The starting design is a 69-residue minibinder that sets its first strand and its helix against an IrrE N-terminal-like domain-containing protein from Actinomycetes. All the structures and binding effects described here are computed predictions, and none has been measured.

Target sequence: MGGIDYAPDEREEVAMSGSPLLGMTVGQIREKARADAARVLRETWGSPPAVPVQPVNIARALGLGVFSAELGDDAWGMLIGSSAGVDIYLDRDQPTNRFRFSCAHEIGHFVHRDADIEADQAFVDKRSDAGHGRADEIFANEFAASLLMPEAHFVSAVRAGEDNYDLAQRFDVSLQAVQLRRHHLNL

Starting binder sequence: MKRKTKKFRLDLDLDDSLEEVESNADRFIEAIKVLYKFYSPNATVTVYGYAVSSNEDNKAVEVYVVIEE

Co-folded model of the target and the binder:
Amino acid sequence: MGGIDYAPDEREEVAMSGSPLLGMTVGQIREKARADAARVLRETWGSPPAVPVQPVNIARALGLGVFSAELGDDAWGMLIGSSAGVDIYLDRDQPTNRFRFSCAHEIGHFVHRDADIEADQAFVDKRSDAGHGRADEIFANEFAASLLMPEAHFVSAVRAGEDNYDLAQRFDVSLQAVQLRRHHLNL
Amino acid sequence: MKRKTKKFRLDLDLDDSLEEVESNADRFIEAIKVLYKFYSPNATVTVYGYAVSSNEDNKAVEVYVVIEE
């Protein structure tokens, strides 16, 4: 990522044919992800949402299994539908804050499919080559950030003068996650 | 035709019952098969079995797989 100005990227359409996000710009995808995260927090966690948010608890409230596993080369996580239900498998060798983000990311993949997951479906997150379309990954990342760092709470803390280290501690996320959220919210 | 042997690990709760272990292992085996549909759709995936390992601190399932392309 070489540019400083992220606003022009918000107008690009990136969804592939057959995607629920088809026809949406990057900005629209991020807006949908923020709205969906707020809805999921209200439905499964509370209003206003307590922080730090516990994504494993939220996944389970949505009926998803969550498992730690060794997934092989370059896989961080996957979301699998089977006759037994929908499960999240996450790479076991992640630090706790990364594991939490990975969990929230997989919830995002579940949510944007809008209960469209059937048996023998999979969404796999591979480090070297994303197994999902670009739109899906944009959605899932923005969803994860919004779930773990609820917007109203995050904005209030920034305006109260908390630095990035305070914010990372408050929400139990990485410094990078804080920096990126500030960037995407123009804070 | 290439042939690879791989092992996959699933972490379990120490207090999982035998039924829970078997259910979680079966779900994990299905997940591995779906994983290979994405990476190697022309591959044949054969699960030769799994082993449960347990000690004081952890319990896990290890699944043994042969992949042929």
């Amino acid at each position: 990522m070489g540019g400083i100005d992220y606003a022009p990227d918000e107008r690009e359409e990136v969804a592939m044919s057959g995607s629920p996000l088809l026809g949406m710009t990057v900005g629209q995808i991020r807006e949908k992800a923020r709205a969906d995260a707020a809805r999921v927090l209200r439905e499964t966690w509370g209003s206003p949402p307590a922080v730090p948010v516990q994504p494993v608890n939220i996944a389970r409230a949505l009926g998803l299994g969550v498992f730690s596993a060794e997934l092989g080369d370059d896989a961080w996580g996957m979301l699998i539908g089977s006759s037994a239900g929908v499960d999240i498998y996450l790479d076991r060798d992640q630090p706790t804050n990364r594991f939490r983000f990975s969990c929230a990311h997989e919830i995002g993949h579940f949510v944007h499919r809008d209960a469209d997951i059937e048996a023998d479906q999979a969404f796999v997150d591979k480090r070297s080559d994303a197994g999902h379309g670009r739109a899906d990954e944009i959605f899932a990342n923005e969803f994860a950030a919004s779930l773990l760092m609820p917007e109203a709470h995050f904005v209030s803390a920034v305006r109260a003068g908390e630095d990035n280290y305070d914010l990372a501690q408050r929400f139990d996320v990485s410094l990078q996650a804080v920096q990126l959220r500030r960037h995407h919210l123009n804070l | 035709m290439k042939r690879k042997t791989k092992k996959f690990r699933l972490d379990l709760d120490l207090d999982d019952s035998l039924e829970e272990v078997e259910s979680n292992a079966d779900r994990f085996i299905e997940a591995i098969k779906v994983l290979y549909k994405f990476y190697s759709p022309n591959a044949t995936v054969t699960v030769y079995g799994y082993a449960v390992s347990s000690n004081e601190d952890n319990k896990a399932v290890e699944v043994y797989v042969v992949i042929e392309e």

The binder's strand pairs with a target strand through backbone hydrogen bonds, R9 to target E70 and D11 to target S68. Alongside, binder L10, F28 and A31 gather around target Y89, while binder R27 forms a salt bridge with target D87. Farther along the helix, V34, L35, F38 and Y39 cover the target's M78, I80 and the stretch from D120 to K126. Each candidate is made from the best design so far, the template, and compared with it.

## R27E, A31G and V34Y

This candidate ranks far worse, and no reliable bound structure emerges. R27E puts a negative charge where arginine paired with target D87, A31G removes a methyl group resting on target I80 and Y89, and V34Y brings a large ring to a spot valine filled against target I80. Any of these could do harm, and their effects cannot be separated.

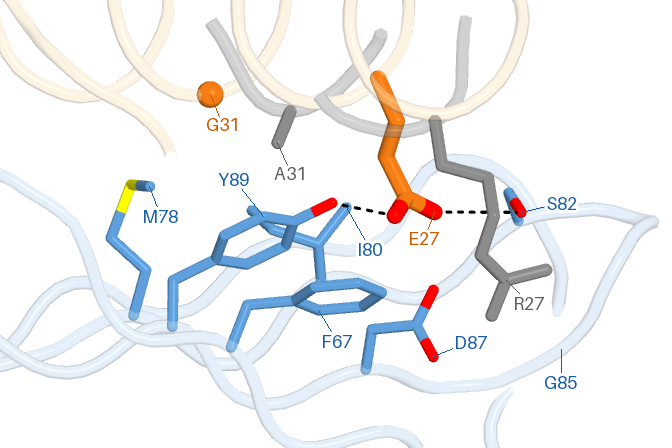
R27E and A31G near target I80, D87 and Y89, with old side chains in gray, new ones in orange and target residues in blue. These views use one predicted model apiece and draw its polar contacts as dashes; some don't hold up in repeat predictions, and the text doesn't count them.

## R9G

R9G leaves the ranking essentially unchanged. Glycine keeps the backbone hydrogen bond to target E70, while the contact with target R92 disappears. That contact placed like charges together, so its loss may cost little. The position seems to contribute mainly through its backbone. The template keeps R9.

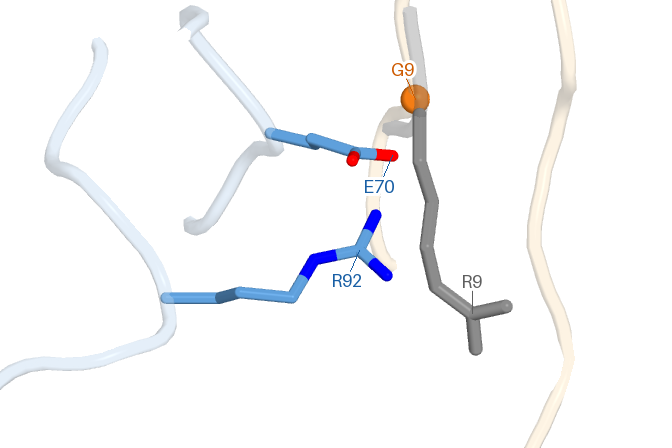
R9G beside target E70 and R92.

## R27L

R27L is predicted to weaken binding greatly. Leucine still touches target A84, but it can neither hydrogen-bond to that residue's backbone nor form the salt bridge with target D87. Binder A31 also loses contact with target I80. With only one substitution involved, this is good evidence that arginine's polar interactions help hold the helix in place.

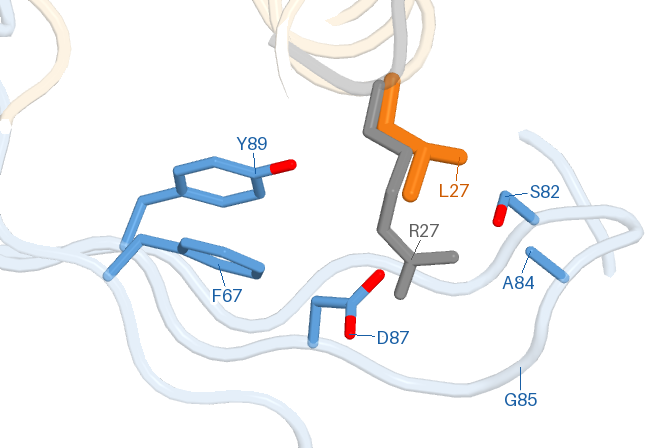
R27L with target A84, D87 and Y89.

## L10H, R27M and F28I

Together these rank far worse, leaving the binder without a dependable placement. Methionine, like leucine, lacks the charge that paired with target D87, which might be enough to explain the result. The other substitutions also disturb the hydrophobic cluster around target Y89, making position 10 more polar and position 28 smaller.

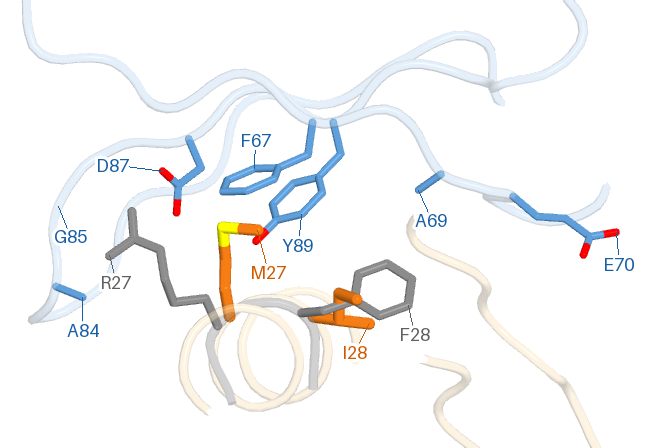
R27M and F28I, laid onto the template's pose, near target F67, A69, D87 and Y89.

## L10F

With L10F, the ranking is about level with the template's. Leucine lay against target F67 and Y89, whereas phenylalanine lies against A69 and Y89. Binder F28 moves the opposite way, from target A69 to F67. The two side chains effectively trade partners, which probably explains why the larger residue is tolerated. A new salt bridge from binder D13 to target R60 brings no net gain, and L10 stays.

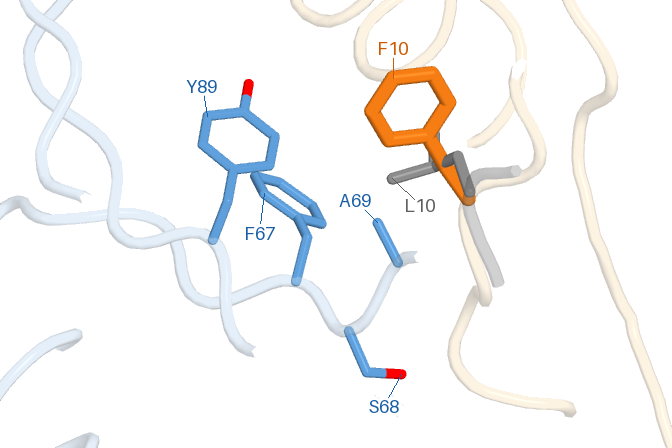
L10F among target F67, S68, A69 and Y89.

## D11E, L35I and G49A

The candidate with these substitutions ranks worse. Glutamate at 11 retains the backbone pairing with target S68 and the salt bridge with target R92, but loses the side-chain hydrogen bond to S68 and comes near the negative target E70. Isoleucine at 35 keeps target M78 and adds I80, while position 49 has no lasting target contact either way. The longer acid is a plausible cause, though it is not tested alone.

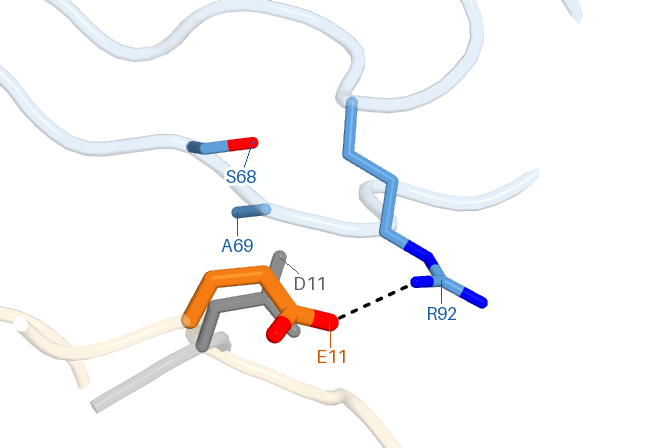
D11E next to target S68, A69 and R92.

## F28V

Predicted binding weakens sharply with F28V. Phenylalanine rested on target A69 and Y89, but valine only grazes Y89, and the binder shifts on the target. Binder L10 comes away from Y89, and the backbone hydrogen bonds to target S68 and E70 are lost. The ring therefore seems to support the neighboring strand pairing as well as filling its own site.

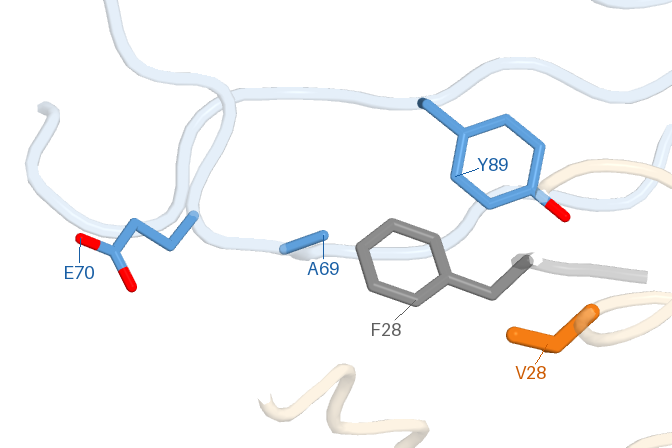
F28V with target A69, E70 and Y89.

## R9D, R27Q and F28Y

This combination ranks far worse, and its position on the target is uncertain. Aspartate at 9 might suit target R92, but it also sits by the acidic target E70. Glutamine at 27 can hydrogen-bond yet offers target D87 no charge, and tyrosine at 28 adds a hydroxyl to a hydrophobic contact. Since R27 is gone too, the result cannot tell us whether tyrosine alone would fit.

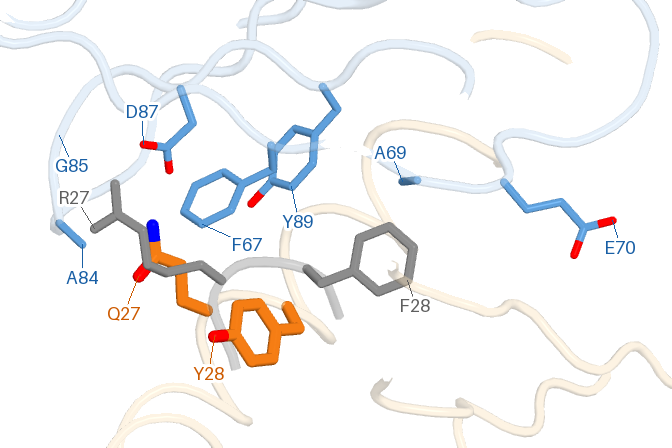
R27Q and F28Y, laid onto the template's pose, beside target F67, A69, D87 and Y89.

## V34I, Y39E and A43V

These substitutions rank better and become the new template. Isoleucine at 34 keeps valine's contacts with target I80 and A122, and touches S82 in place of D120. At 39, a tyrosine lying on target V124 and K126 gives way to a glutamate that forms a salt bridge with K126, although target D129 is also close. Position 43, in a loop, makes no consistent contact before or after. Fuller packing and charge pairing are both reasonable explanations, but neither is isolated.

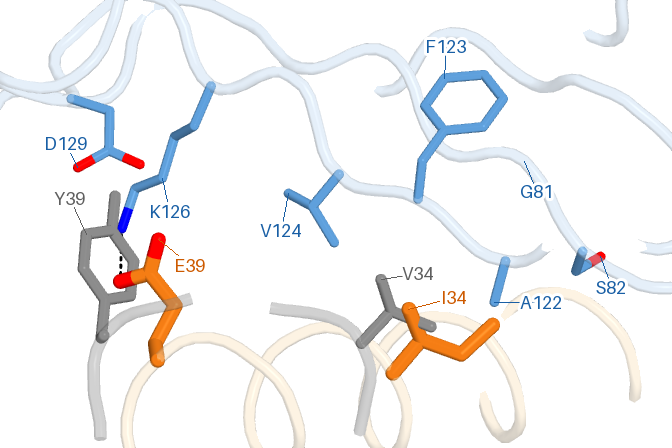
V34I and Y39E near target S82, A122, V124, K126 and D129.

## K7E, L10Y and F38V

The result is a far worse ranking, with no trustworthy binding mode. Binder K7 had no persistent target contact to lose. Phenylalanine was tolerated at 10, so tyrosine's hydroxyl may be unwelcome beside target F67 and Y89, while valine at 38 removes a ring that covered target A122, F123 and V124. The responsible substitution remains unknown, and the template is unchanged.

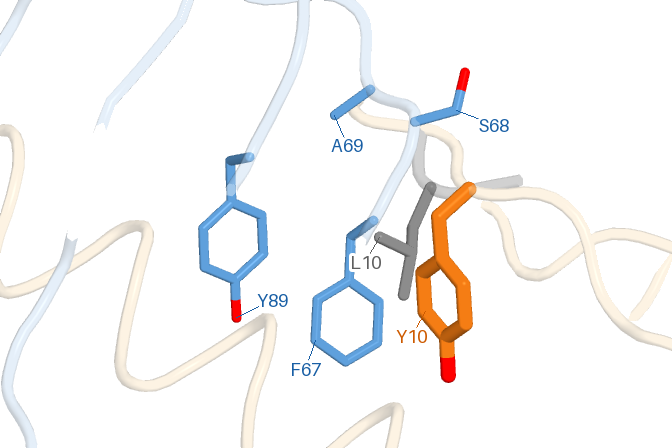
L10Y among target F67, S68, A69 and Y89.

## F38H

F38H is predicted to strengthen binding and is carried forward. Where phenylalanine spread over target A122, F123 and V124, histidine lies against Q121 and A122 and hydrogen-bonds to the backbone of D120. A smaller, polar ring may suit this stretch because it can engage exposed backbone while still packing.

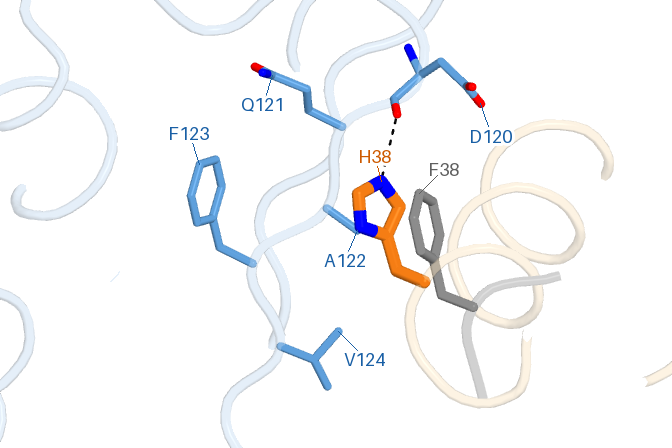
F38H along target D120, Q121, A122, F123 and V124.

## L35R

L35R ranks better and joins the template. Arginine preserves leucine's contacts with target M78 and V124, then reaches on to form a salt bridge with target D73 and a hydrogen bond to the backbone of target L71. Binder K6 also gains a salt bridge with D73. The long side chain apparently provides both hydrophobic packing and a charged tip for this acidic loop, enough to outweigh the nearby positive charge of target K126.

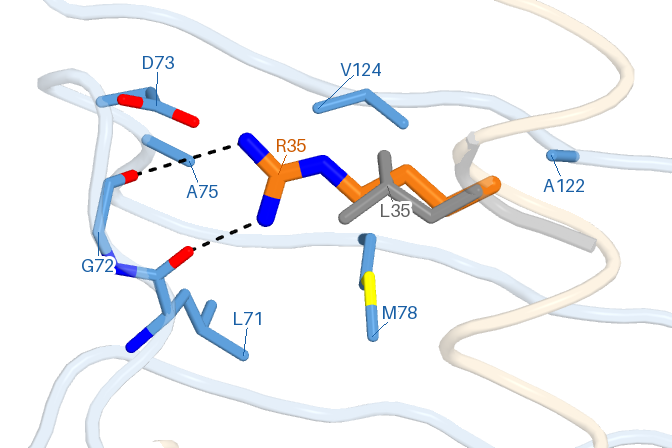
L35R with target L71, D73, M78 and V124.

## S23K

S23K makes no appreciable difference to the ranking. Although position 23 is on the binding helix, neither serine nor lysine holds a contact with the target, so the added charge has no evident partner. Serine is retained.

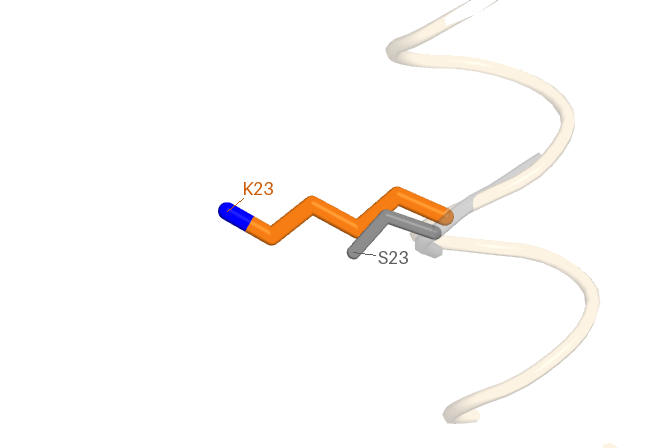
S23K, with no target residue close enough to be drawn.

## S17T, E39L and Y64F

This candidate ranks about the same, and the template stands. Positions 17 and 64 have no stable target contacts in either form. Leucine at 39 gives up glutamate's contact with target V124 and its salt bridge with target K126, while binder Y36 gains a hydrogen bond to target D73. Either the salt bridge is worth little here, or other changes offset its loss.

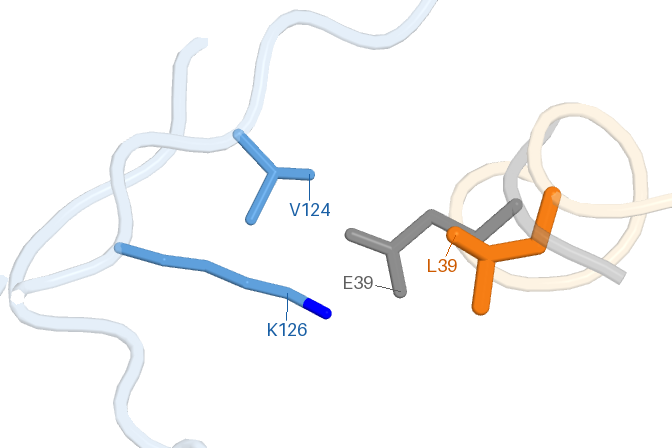
E39L near target V124 and K126.

## D16A, N24F and R35L

These substitutions are predicted to weaken binding and are not kept. Position 16 has no regular target contact, and phenylalanine at 24 touches target F67 just as asparagine did. Leucine at 35 keeps only target M78, losing the salt bridge to D73, the hydrogen bond to L71 and the contact with V124. That reversal is the likeliest cause, given the gain from L35R alone.

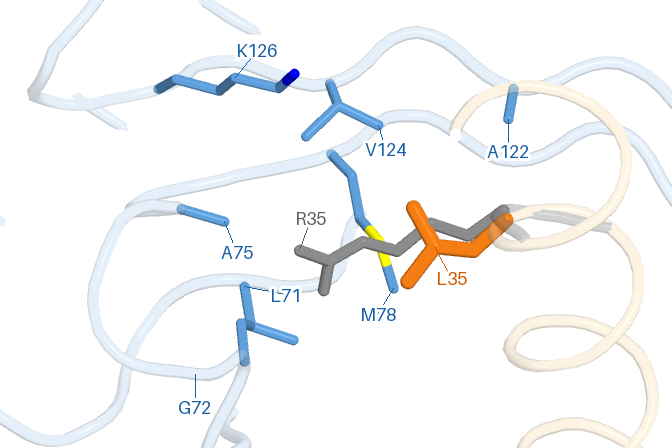
R35L with target L71, M78, V124 and K126.

## What the predictions favor

The best design overall is the template reached with L35R. It carries V34I, L35R, F38H, Y39E and A43V, ranks far better than the start, and has a confidently predicted interface.

Final binder sequence: MKRKTKKFRLDLDLDDSLEEVESNADRFIEAIKIRYKHESPNVTVTVYGYAVSSNEDNKAVEVYVVIEE

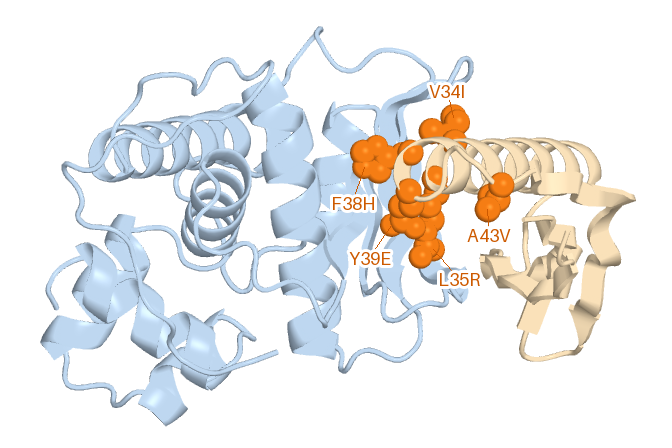
The final complex, with the target in pale blue, the binder in pale orange and the side chains that differ from the start as orange spheres.

The predictions favor a binder strand paired with target S68 and E70, supported by a hydrophobic cluster on target F67, A69 and Y89. That means phenylalanine at binder position 28, leucine or phenylalanine at 10 and, more tentatively, alanine at 31 and the short aspartate at 11. Arginine at 27 is favored for reaching target D87 and the backbone of A84.

Farther along the helix, the target appears to prefer side chains that combine packing with polarity. Arginine at 35 spans target M78 and D73, and histidine at 38 sits on target A122, though its hydrogen bond to D120 is not seen in the final model. Isoleucine at 34 fits against target I80 but is never tested alone, glutamate at 39 seems optional, and positions 9 and 23 tolerate the substitutions tried singly. The clearest things to avoid are removing the positive charge at 27 and shrinking the ring at 28.